# Fitting an Antibody Fv to Trm112

We start with an antibody Fv modelled against the multifunctional methyltransferase subunit Trm112 from Onygenales.

The starting design: VH: DVQLQESGPSLVKPSQTLSLTCSVTGDSVIRREWSWIRKFPGNRLEYMGYVDFFGSTYYNPSLKSRISITRDTSKNQYYLDLNSVTTEDTATYYCANGTFEYWGQGTLVTVSA VL: DIVLTQSPATLSVTPGNSVSLSCRASQSISSFLHWYQQKSHESPRLLIKFASVRASGIPSRFSGSGSGTDFTLSINSVETEDFGMYFCQQVFQLPYTFGGGTKLEIK

The target: MKVLTANFVTCAVKACKGSPASFPLHFSDAELEQEELEFQADFLRNILPRIDWEALVMTANELGFTSLTPLKPEGDAVTDDLLRELHRFLLETQVVEGKLVCGSCGHEYRIKEGIANFLLPSHLGMSLTFCI

Computed backbone of the complex, before any changes:
Amino acid sequence: MKVLTANFVTCAVKACKGSPASFPLHFSDAELEQEELEFQADFLRNILPRIDWEALVMTANELGFTSLTPLKPEGDAVTDDLLRELHRFLLETQVVEGKLVCGSCGHEYRIKEGIANFLLPSHLGMSLTFCI
Amino acid sequence: DVQLQESGPSLVKPSQTLSLTCSVTGDSVIRREWSWIRKFPGNRLEYMGYVDFFGSTYYNPSLKSRISITRDTSKNQYYLDLNSVTTEDTATYYCANGTFEYWGQGTLVTVSA
Amino acid sequence: DIVLTQSPATLSVTPGNSVSLSCRASQSISSFLHWYQQKSHESPRLLIKFASVRASGIPSRFSGSGSGTDFTLSINSVETEDFGMYFCQQVFQLPYTFGGGTKLEIK
Repeated sequence: MKVLTANFVTCAVKACKGSPASFPLHFSDAELEQEELEFQADFLRNILPRIDWEALVMTANELGFTSLTPLKPEGDAVTDDLLRELHRFLLETQVVEGKLVCGSCGHEYRIKEGIANFLLPSHLGMSLTFCI
Repeated sequence: DVQLQESGPSLVKPSQTLSLTCSVTGDSVIRREWSWIRKFPGNRLEYMGYVDFFGSTYYNPSLKSRISITRDTSKNQYYLDLNSVTTEDTATYYCANGTFEYWGQGTLVTVSA
Repeated sequence: DIVLTQSPATLSVTPGNSVSLSCRASQSISSFLHWYQQKSHESPRLLIKFASVRASGIPSRFSGSGSGTDFTLSINSVETEDFGMYFCQQVFQLPYTFGGGTKLEIK
């Protein structure tokens, strides 16, 4: 699972819709791998406006990357050094094992062999809606 | 399960270098960020710095470039070196992972003549 | 550096009652605050991350709230095992900094 993916997914449990704590999902026990890729400056410049930056920084901290500041870089602050750091973090970093945990309901989405399982049993979606 | 263990001297003389080892089991040193934190007498905690999984480091400016954090991936260990210590460096030293979910037990280091 | 001020310094409570601990930041840190418990002769234990998210294995009687500069750790129905020191930590900007702690003791 690429780190970037976590910035675009939210808790699938129906009861979590509209809750601020349902996004981002929070990593626990994550195992990381590195894959060297060609530097993609133009892709990173294009995706940057679509990123929820504070959520990205929370994800980064949970994965042990503390160099990103919570203030989103804009204009001249978007330097080549920043883009290379984002390239290493967003594109070259894979989460191969672990779990994603919803901050609202506590539901755990297992990551195994780099694949996050977002499938819910139908009763979990209904059960969490009807649970106390 | 992830476990961290500090090791090193409990007594260091002023002007010497304090050297500590953190041994990691249940996780790989190369795949994560690893931190050093110290707790002074009187319950004041200080974040000292990290080494990330790229091998890049951050050091708290309060340590005035006396600090070095390194790692040895073959031994699954990372290290703290604090140069030119004084009695003000007397503290309990902790290693921790970058998310602060796992901490070592802590080791008290006394700096005394 | 960002200063974190914890209050009260000491809080006495009878087991079974509920308590709230305060942490105030010298500037806005959004929700980038962690809470720790530290018992005598133990390492810090992460309780709450990012102001409100319980860490893995933390009982539901612990909860966190707040954003910006004012943060609260709440413990519902305090148990005898909960006595000890509690620290807040900001993870908003380097160097990360800690509060001075609140001692939770039996009344």

Numbering runs sequentially along each chain and follows no antibody scheme. Every structure and every change in binding we discuss is computed, and none is measured.

VH lies along a target strand and a nearby loop. VH Arg31 forms a salt bridge with target Glu33, VH Arg32 hydrogen-bonds to the backbone of target Ala30, and VH Glu33 engages target Thr66, while VH Phe53 and Phe54 meet target Phe65. VL covers a helix: its Phe32 and Phe50 share target Met58, and its Lys49 pairs with target Glu62. Each round makes substitutions in the best design so far, which we call the baseline.

## Round 1: VH F53Y + VL L94R

The VH F53Y + VL L94R variant is predicted to be a stronger binder than the start, and becomes our baseline. In CDR-H2, the tyrosine keeps target Gln34 and Phe65 but leaves Leu32. In CDR-L3, the leucine only grazes target Thr66, and the arginine just brushes Thr66 and Ser67. VL Tyr96 also slips off target Thr66. These contacts do not explain the gain, and we cannot credit either substitution alone.

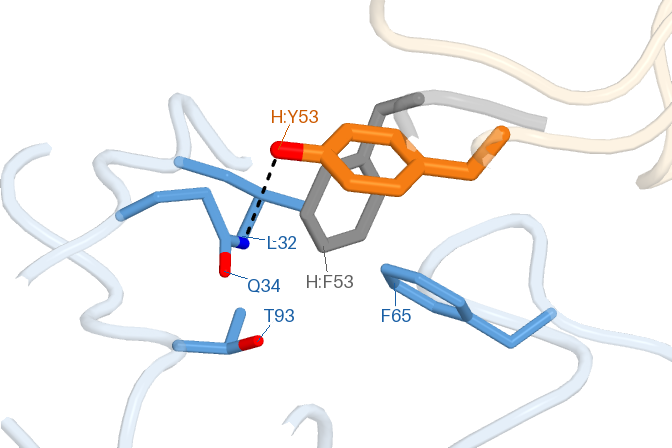
VH F53Y, with the old side chain in gray, the new in orange, and target Leu32, Gln34, Phe65 and Thr93 in blue. In every panel, a dashed line is a polar contact in that particular model; a bond that most other predictions lack is treated as absent in the text.

## Round 2: VH R32L + VL S56D

Introduced into the baseline, VH R32L + VL S56D produces essentially no net change in predicted binding, so we keep neither. The CDR-H1 leucine trades the hydrogen bond to target Ala30 for contact with Leu32, Gly64 and Phe65, and its neighbours settle against the target strand. VL Asp56 gains a salt bridge to target Lys99, where serine has no lasting contact, but sits near the target's acidic Asp29 and Glu108. Gains and costs may cancel.

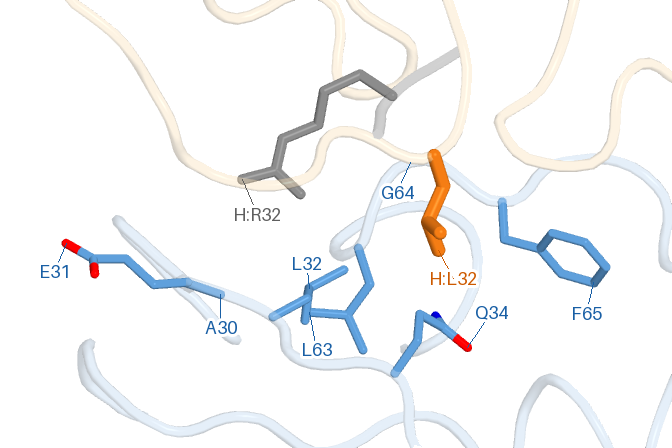
VH R32L beside target Ala30, Leu32, Gly64 and Phe65.

## Round 3: VL F32Q + VL F92L

With VL F32Q + VL F92L, the binder is expected to hold the target far less firmly. In the baseline, VL Phe32 covers target Glu54, Val57, Met58 and Pro70, and VL Phe92 rests against target Pro70 and Leu71. The variant cannot be placed reliably, so we have no new contacts to read. Plausibly, this largely nonpolar patch needs at least one of those rings.

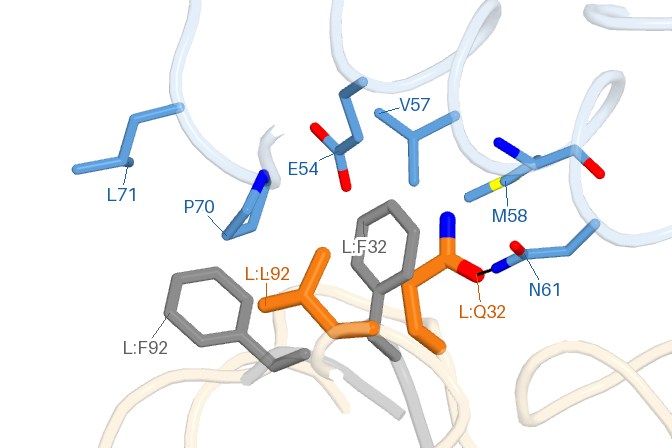
VL F32Q + VL F92L with target Val57, Met58, Pro70 and Leu71.

## Round 4: VL R94Q

The VL R94Q change is about neutral for modelled binding, and the arginine stays. Glutamine gives up the faint contact with target Thr66 and Ser67, which suggests that a positive charge at this edge contributes little.

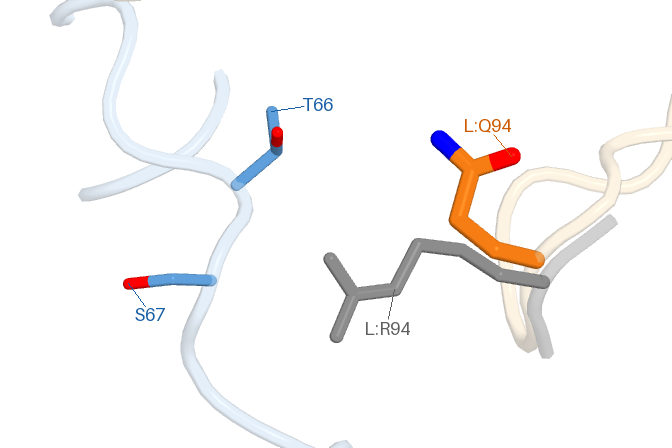
VL R94Q near target Thr66 and Ser67.

## Round 5: VL F32D + VL F50H

The VL F32D + VL F50H variant is computed to be a far weaker binder than the baseline. Both phenylalanines lie on the helix around target Met58, with VL Phe50 also reaching target Glu62. No trustworthy pose emerges for their replacements. We can infer that polar groups cover this surface poorly, and the aspartate may also be repelled by target Glu54.

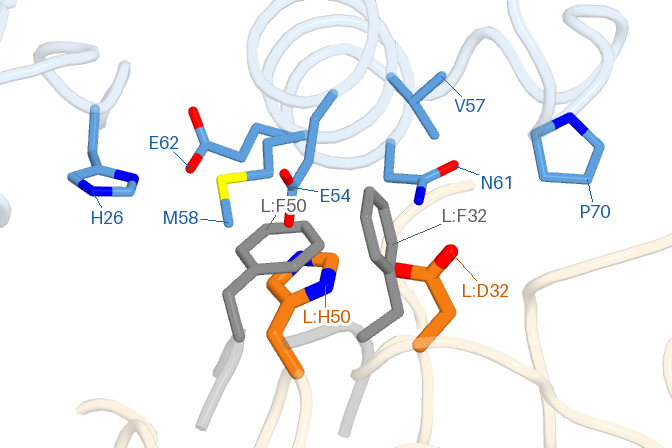
VL F32D + VL F50H with target Glu54, Val57, Met58 and Glu62.

## Round 6: VH R32H + VL F32H

Putting VH R32H + VL F32H into the baseline produces a large loss in predicted binding. We replace both the arginine bonded to target Ala30 and the phenylalanine over target Val57 and Met58, and the resulting pose is uncertain. Notice that every variant lacking VL Phe32 so far fares this way. That implicates the phenylalanine, although each carries a second substitution.

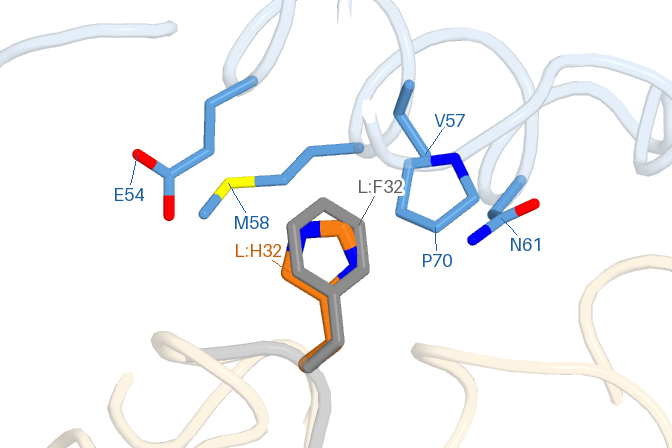
VL F32H facing target Glu54, Val57, Met58 and Pro70.

## Round 7: VH E33V + VL F92M

With VH E33V + VL F92M, the modelled binder holds the target much less firmly. VH Glu33 hydrogen-bonds to both the backbone and the side chain of target Thr66. Valine's side chain can do neither, and simply leans on target Gly64. Meanwhile VL Met92 keeps target Pro70 but loses Leu71. The missing hydrogen bonds are a likely cost, though the thinner VL contact may share the blame.

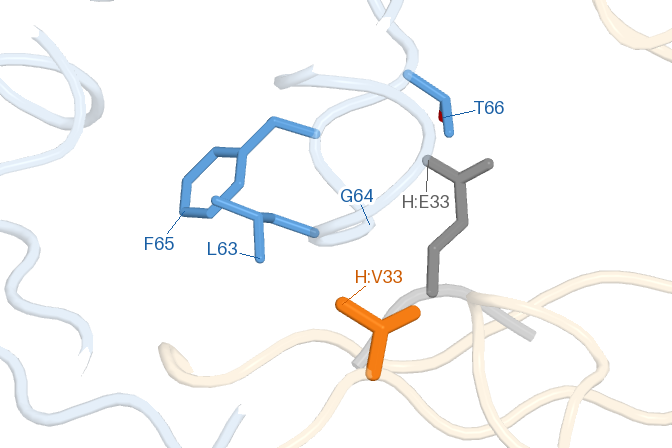
VH E33V beside target Gly64, Phe65 and Thr66.

## Round 8: VH F54Y + VH T99S

The VH F54Y + VH T99S change helps predicted binding, and both substitutions join the baseline. VH Tyr54 stays against target Arg88 while leaving Phe65, and VH Ser99 in CDR-H3 meets target Glu62 as the threonine does. The new contacts appear elsewhere: VH Arg31 now lies against target Leu32 and hydrogen-bonds to Gln34. Perhaps the pair lets CDR-H1 sit better along the strand.

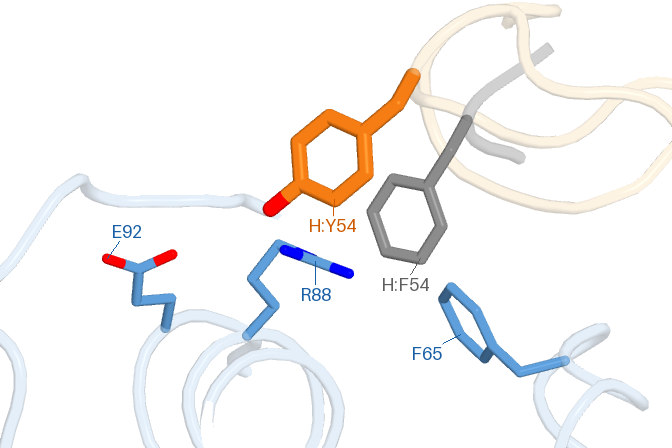
VH F54Y with target Phe65, Arg88 and Glu92.

## Round 9: VH R32V

The VH R32V variant is predicted to be a weaker binder than this new baseline. By now VH Arg32 hydrogen-bonds to the backbone of target Ala30 and Leu63, and contacts Leu32 and Gly64. Valine keeps only Gly64, and neighbouring VH Arg31 loses contacts with target Leu32 and Gln34. Here the substitution is isolated, and it suggests that arginine's reach helps seat the whole loop.

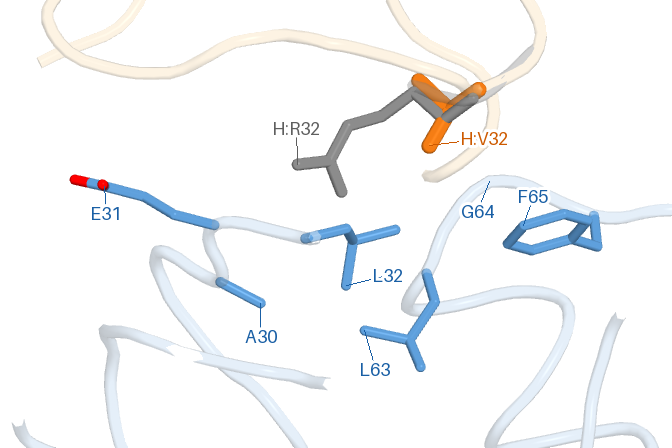
VH R32V among target Ala30, Leu32, Leu63 and Gly64.

## Round 10: VH Y53E + VL F50I

Introduced together, VH Y53E + VL F50I produce a large loss in computed binding. We remove one ring from target Gln34 and Phe65, and another from target Met58, Asn61 and Glu62. The variant has no dependable pose. A carboxylate probably makes a poor partner for target Phe65, but we cannot separate that from the change at the helix.

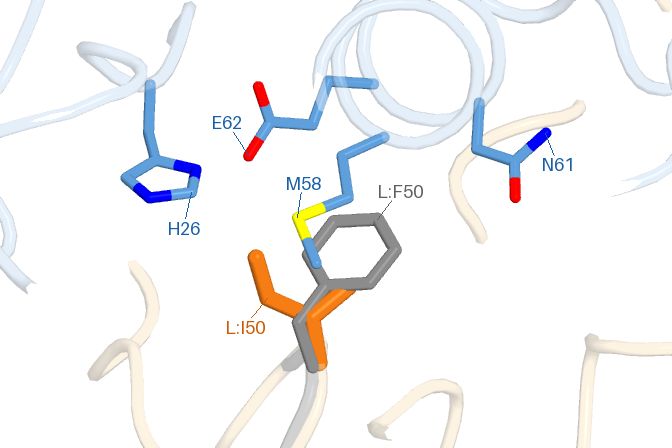
VL F50I, laid onto the earlier design's pose, with target His26, Met58, Asn61 and Glu62.

## Round 11: VH R32A + VL S30Y

With VH R32A + VL S30Y, the binder is predicted to hold the target less firmly. Alanine loses the arginine's bonds to the target backbone and retains only Gly64. In CDR-L1, tyrosine exchanges serine's hydrogen bond to target Glu54 for contact with Leu71. VH Arg31 also drops a bond to target Gln34, and VH Tyr53 leaves target Phe65. This resembles the valine result, though either substitution may contribute.

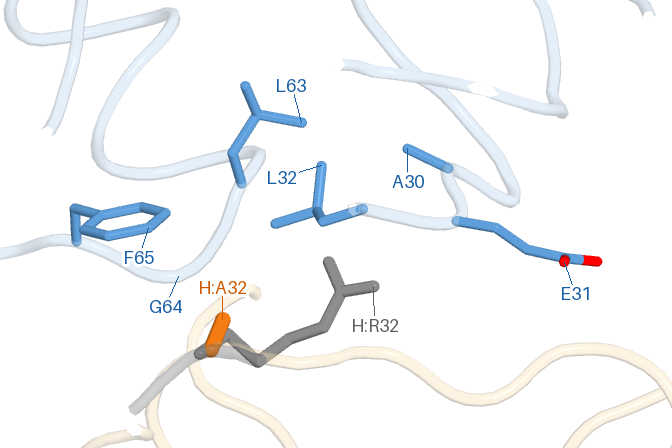
VH R32A with target Ala30, Leu32, Leu63 and Gly64.

## Round 12: VH R32Y + VL F50I

The VH R32Y + VL F50I change hurts modelled binding. Tyrosine reaches target Leu32 and Leu63 without making arginine's hydrogen bonds, and isoleucine keeps only target Met58. Bonds from VH Arg31 to target Gln34 and from VH Tyr102 to target Asp29 also disappear. Since VL Ile50 permits a pose here, the larger loss in round 10 probably owes something to VH Glu53.

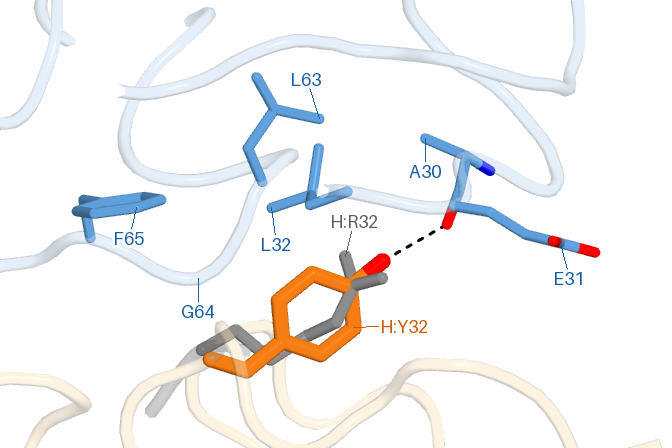
VH R32Y beside target Ala30, Leu32 and Leu63.

## Round 13: VL Y96F

The VL Y96F variant is computed to be a stronger binder than the baseline, and we carry it forward. In the outgoing baseline, this CDR-L3 tyrosine touches target Thr66 and hydrogen-bonds to its backbone and side chain. Phenylalanine keeps just the ring contact, and VH Arg31 loses a bond to the backbone of target Leu32. Lost bonds do not explain a gain. One possibility is that the hydroxyl costs more to take out of water than it repays, since VH Glu33 already serves target Thr66.

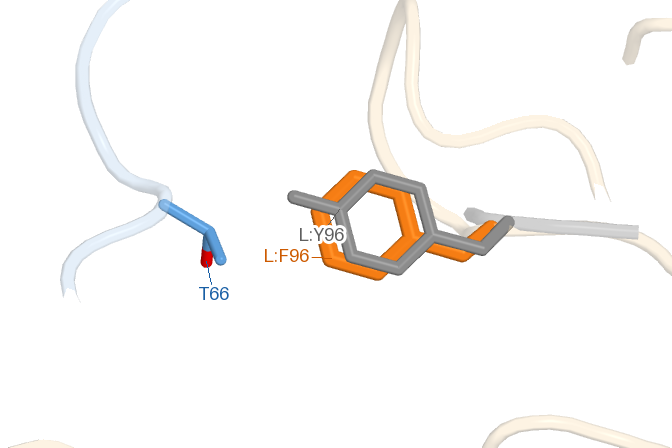
VL Y96F next to target Thr66.

## Round 14: VH E33Y + VH Y53V

Added to the baseline, VH E33Y + VH Y53V produces a loss in predicted binding. VH Tyr33 keeps the main-chain bond to target Gly64, still covers the loop and gains a bond to Ser67, but gives up glutamate's bonds to Thr66. VH Val53 keeps target Phe65 and loses Gln34, while VH Arg31 loosens from the strand. Extra bulk on the loop apparently does not repay these losses.

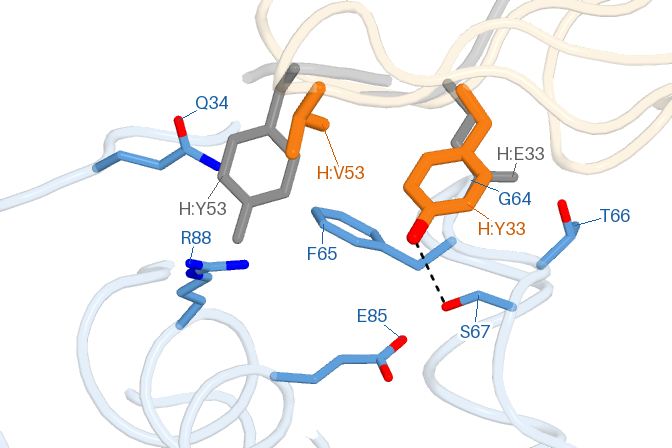
VH E33Y + VH Y53V with target Gln34, Phe65, Thr66 and Ser67.

## Round 15: VH R32P + VL K49L

With VH R32P + VL K49L, the expected hold on the target is less firm. Proline contacts target Leu32, Gly64 and Phe65 but cannot donate arginine's hydrogen bonds, and VH Arg31 shifts its bonding from target Gln34 to Ala30. In the VL framework, leucine loses lysine's salt bridge to target Glu62 and its bond to the Phe27 backbone, and finds no steady partner. Both sites plausibly contribute.

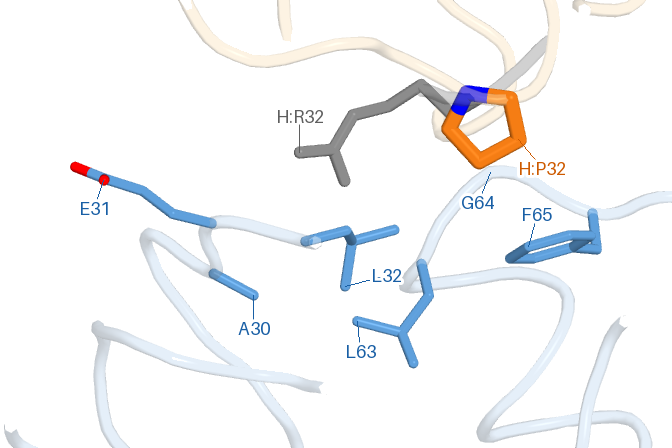
VH R32P among target Ala30, Leu32, Gly64 and Phe65.

## Round 16: VH G98N

The VH G98N change hurts predicted binding, so the baseline stands. This CDR-H3 glycine only skims target Asn61, Gly64 and Thr66, whereas asparagine adds a hydrogen bond to Thr66. The contacts leave the loss unexplained, though a side chain here may crowd the interface or strain the loop.

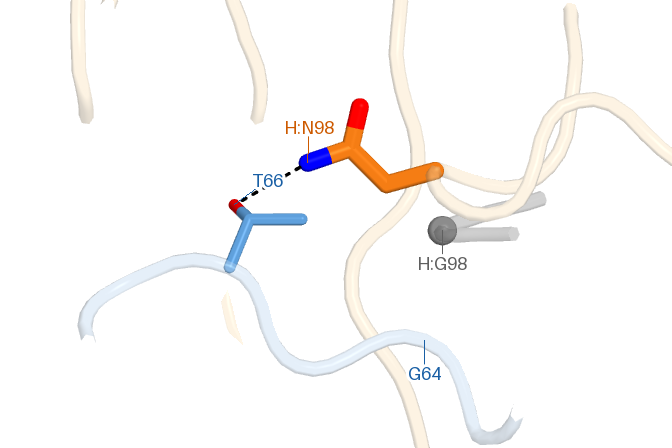
VH G98N near target Gly64 and Thr66.

## What this target wants

Our best design is the round 13 baseline, with VH F53Y + F54Y + T99S and VL L94R + Y96F. It is predicted to bind far better than the start, through a confidently modelled interface.

Its sequence: VH: DVQLQESGPSLVKPSQTLSLTCSVTGDSVIRREWSWIRKFPGNRLEYMGYVDYYGSTYYNPSLKSRISITRDTSKNQYYLDLNSVTTEDTATYYCANGSFEYWGQGTLVTVSA VL: DIVLTQSPATLSVTPGNSVSLSCRASQSISSFLHWYQQKSHESPRLLIKFASVRASGIPSRFSGSGSGTDFTLSINSVETEDFGMYFCQQVFQRPFTFGGGTKLEIK

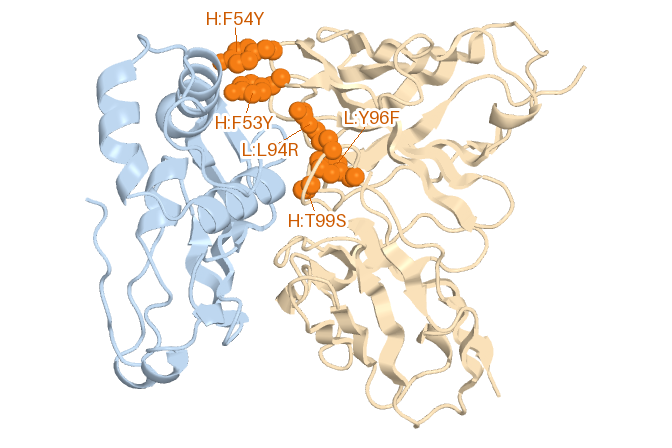
The final complex, with the target in pale blue, the binder in pale orange, and side chains that differ from the start as orange spheres.

On the VH side, the predictions favor well-placed hydrogen bonds: Arg32 to the backbone of target Ala30 and Leu63, VH Arg31 to target Gln34, and VH Glu33 to target Thr66. They also favor designs with VH Tyr53 against target Gln34 and Phe65, and VH Tyr54 against target Arg88, where it ends up bonded to Glu92. Neither tyrosine is tested alone.

On the VL side, they favor nonpolar rings: Phe32 and Phe50 over the helix around target Met58, VL Phe92 on target Pro70 and Leu71, and VL Phe96 at target Thr66. VL Lys49 supplies a matching charge for target Glu62, while VL position 94 tolerates arginine or glutamine.

The predictions argue against smaller or more polar replacements for those VL rings, and against asparagine in place of VH Gly98. They also discourage replacing VH Glu33 or Arg32; only leucine at the latter, paired with VL S56D, breaks even. Finally, they do not reward every hydrogen bond: at target Thr66, with VH Glu33 in place, they prefer a plain ring to another polar partner.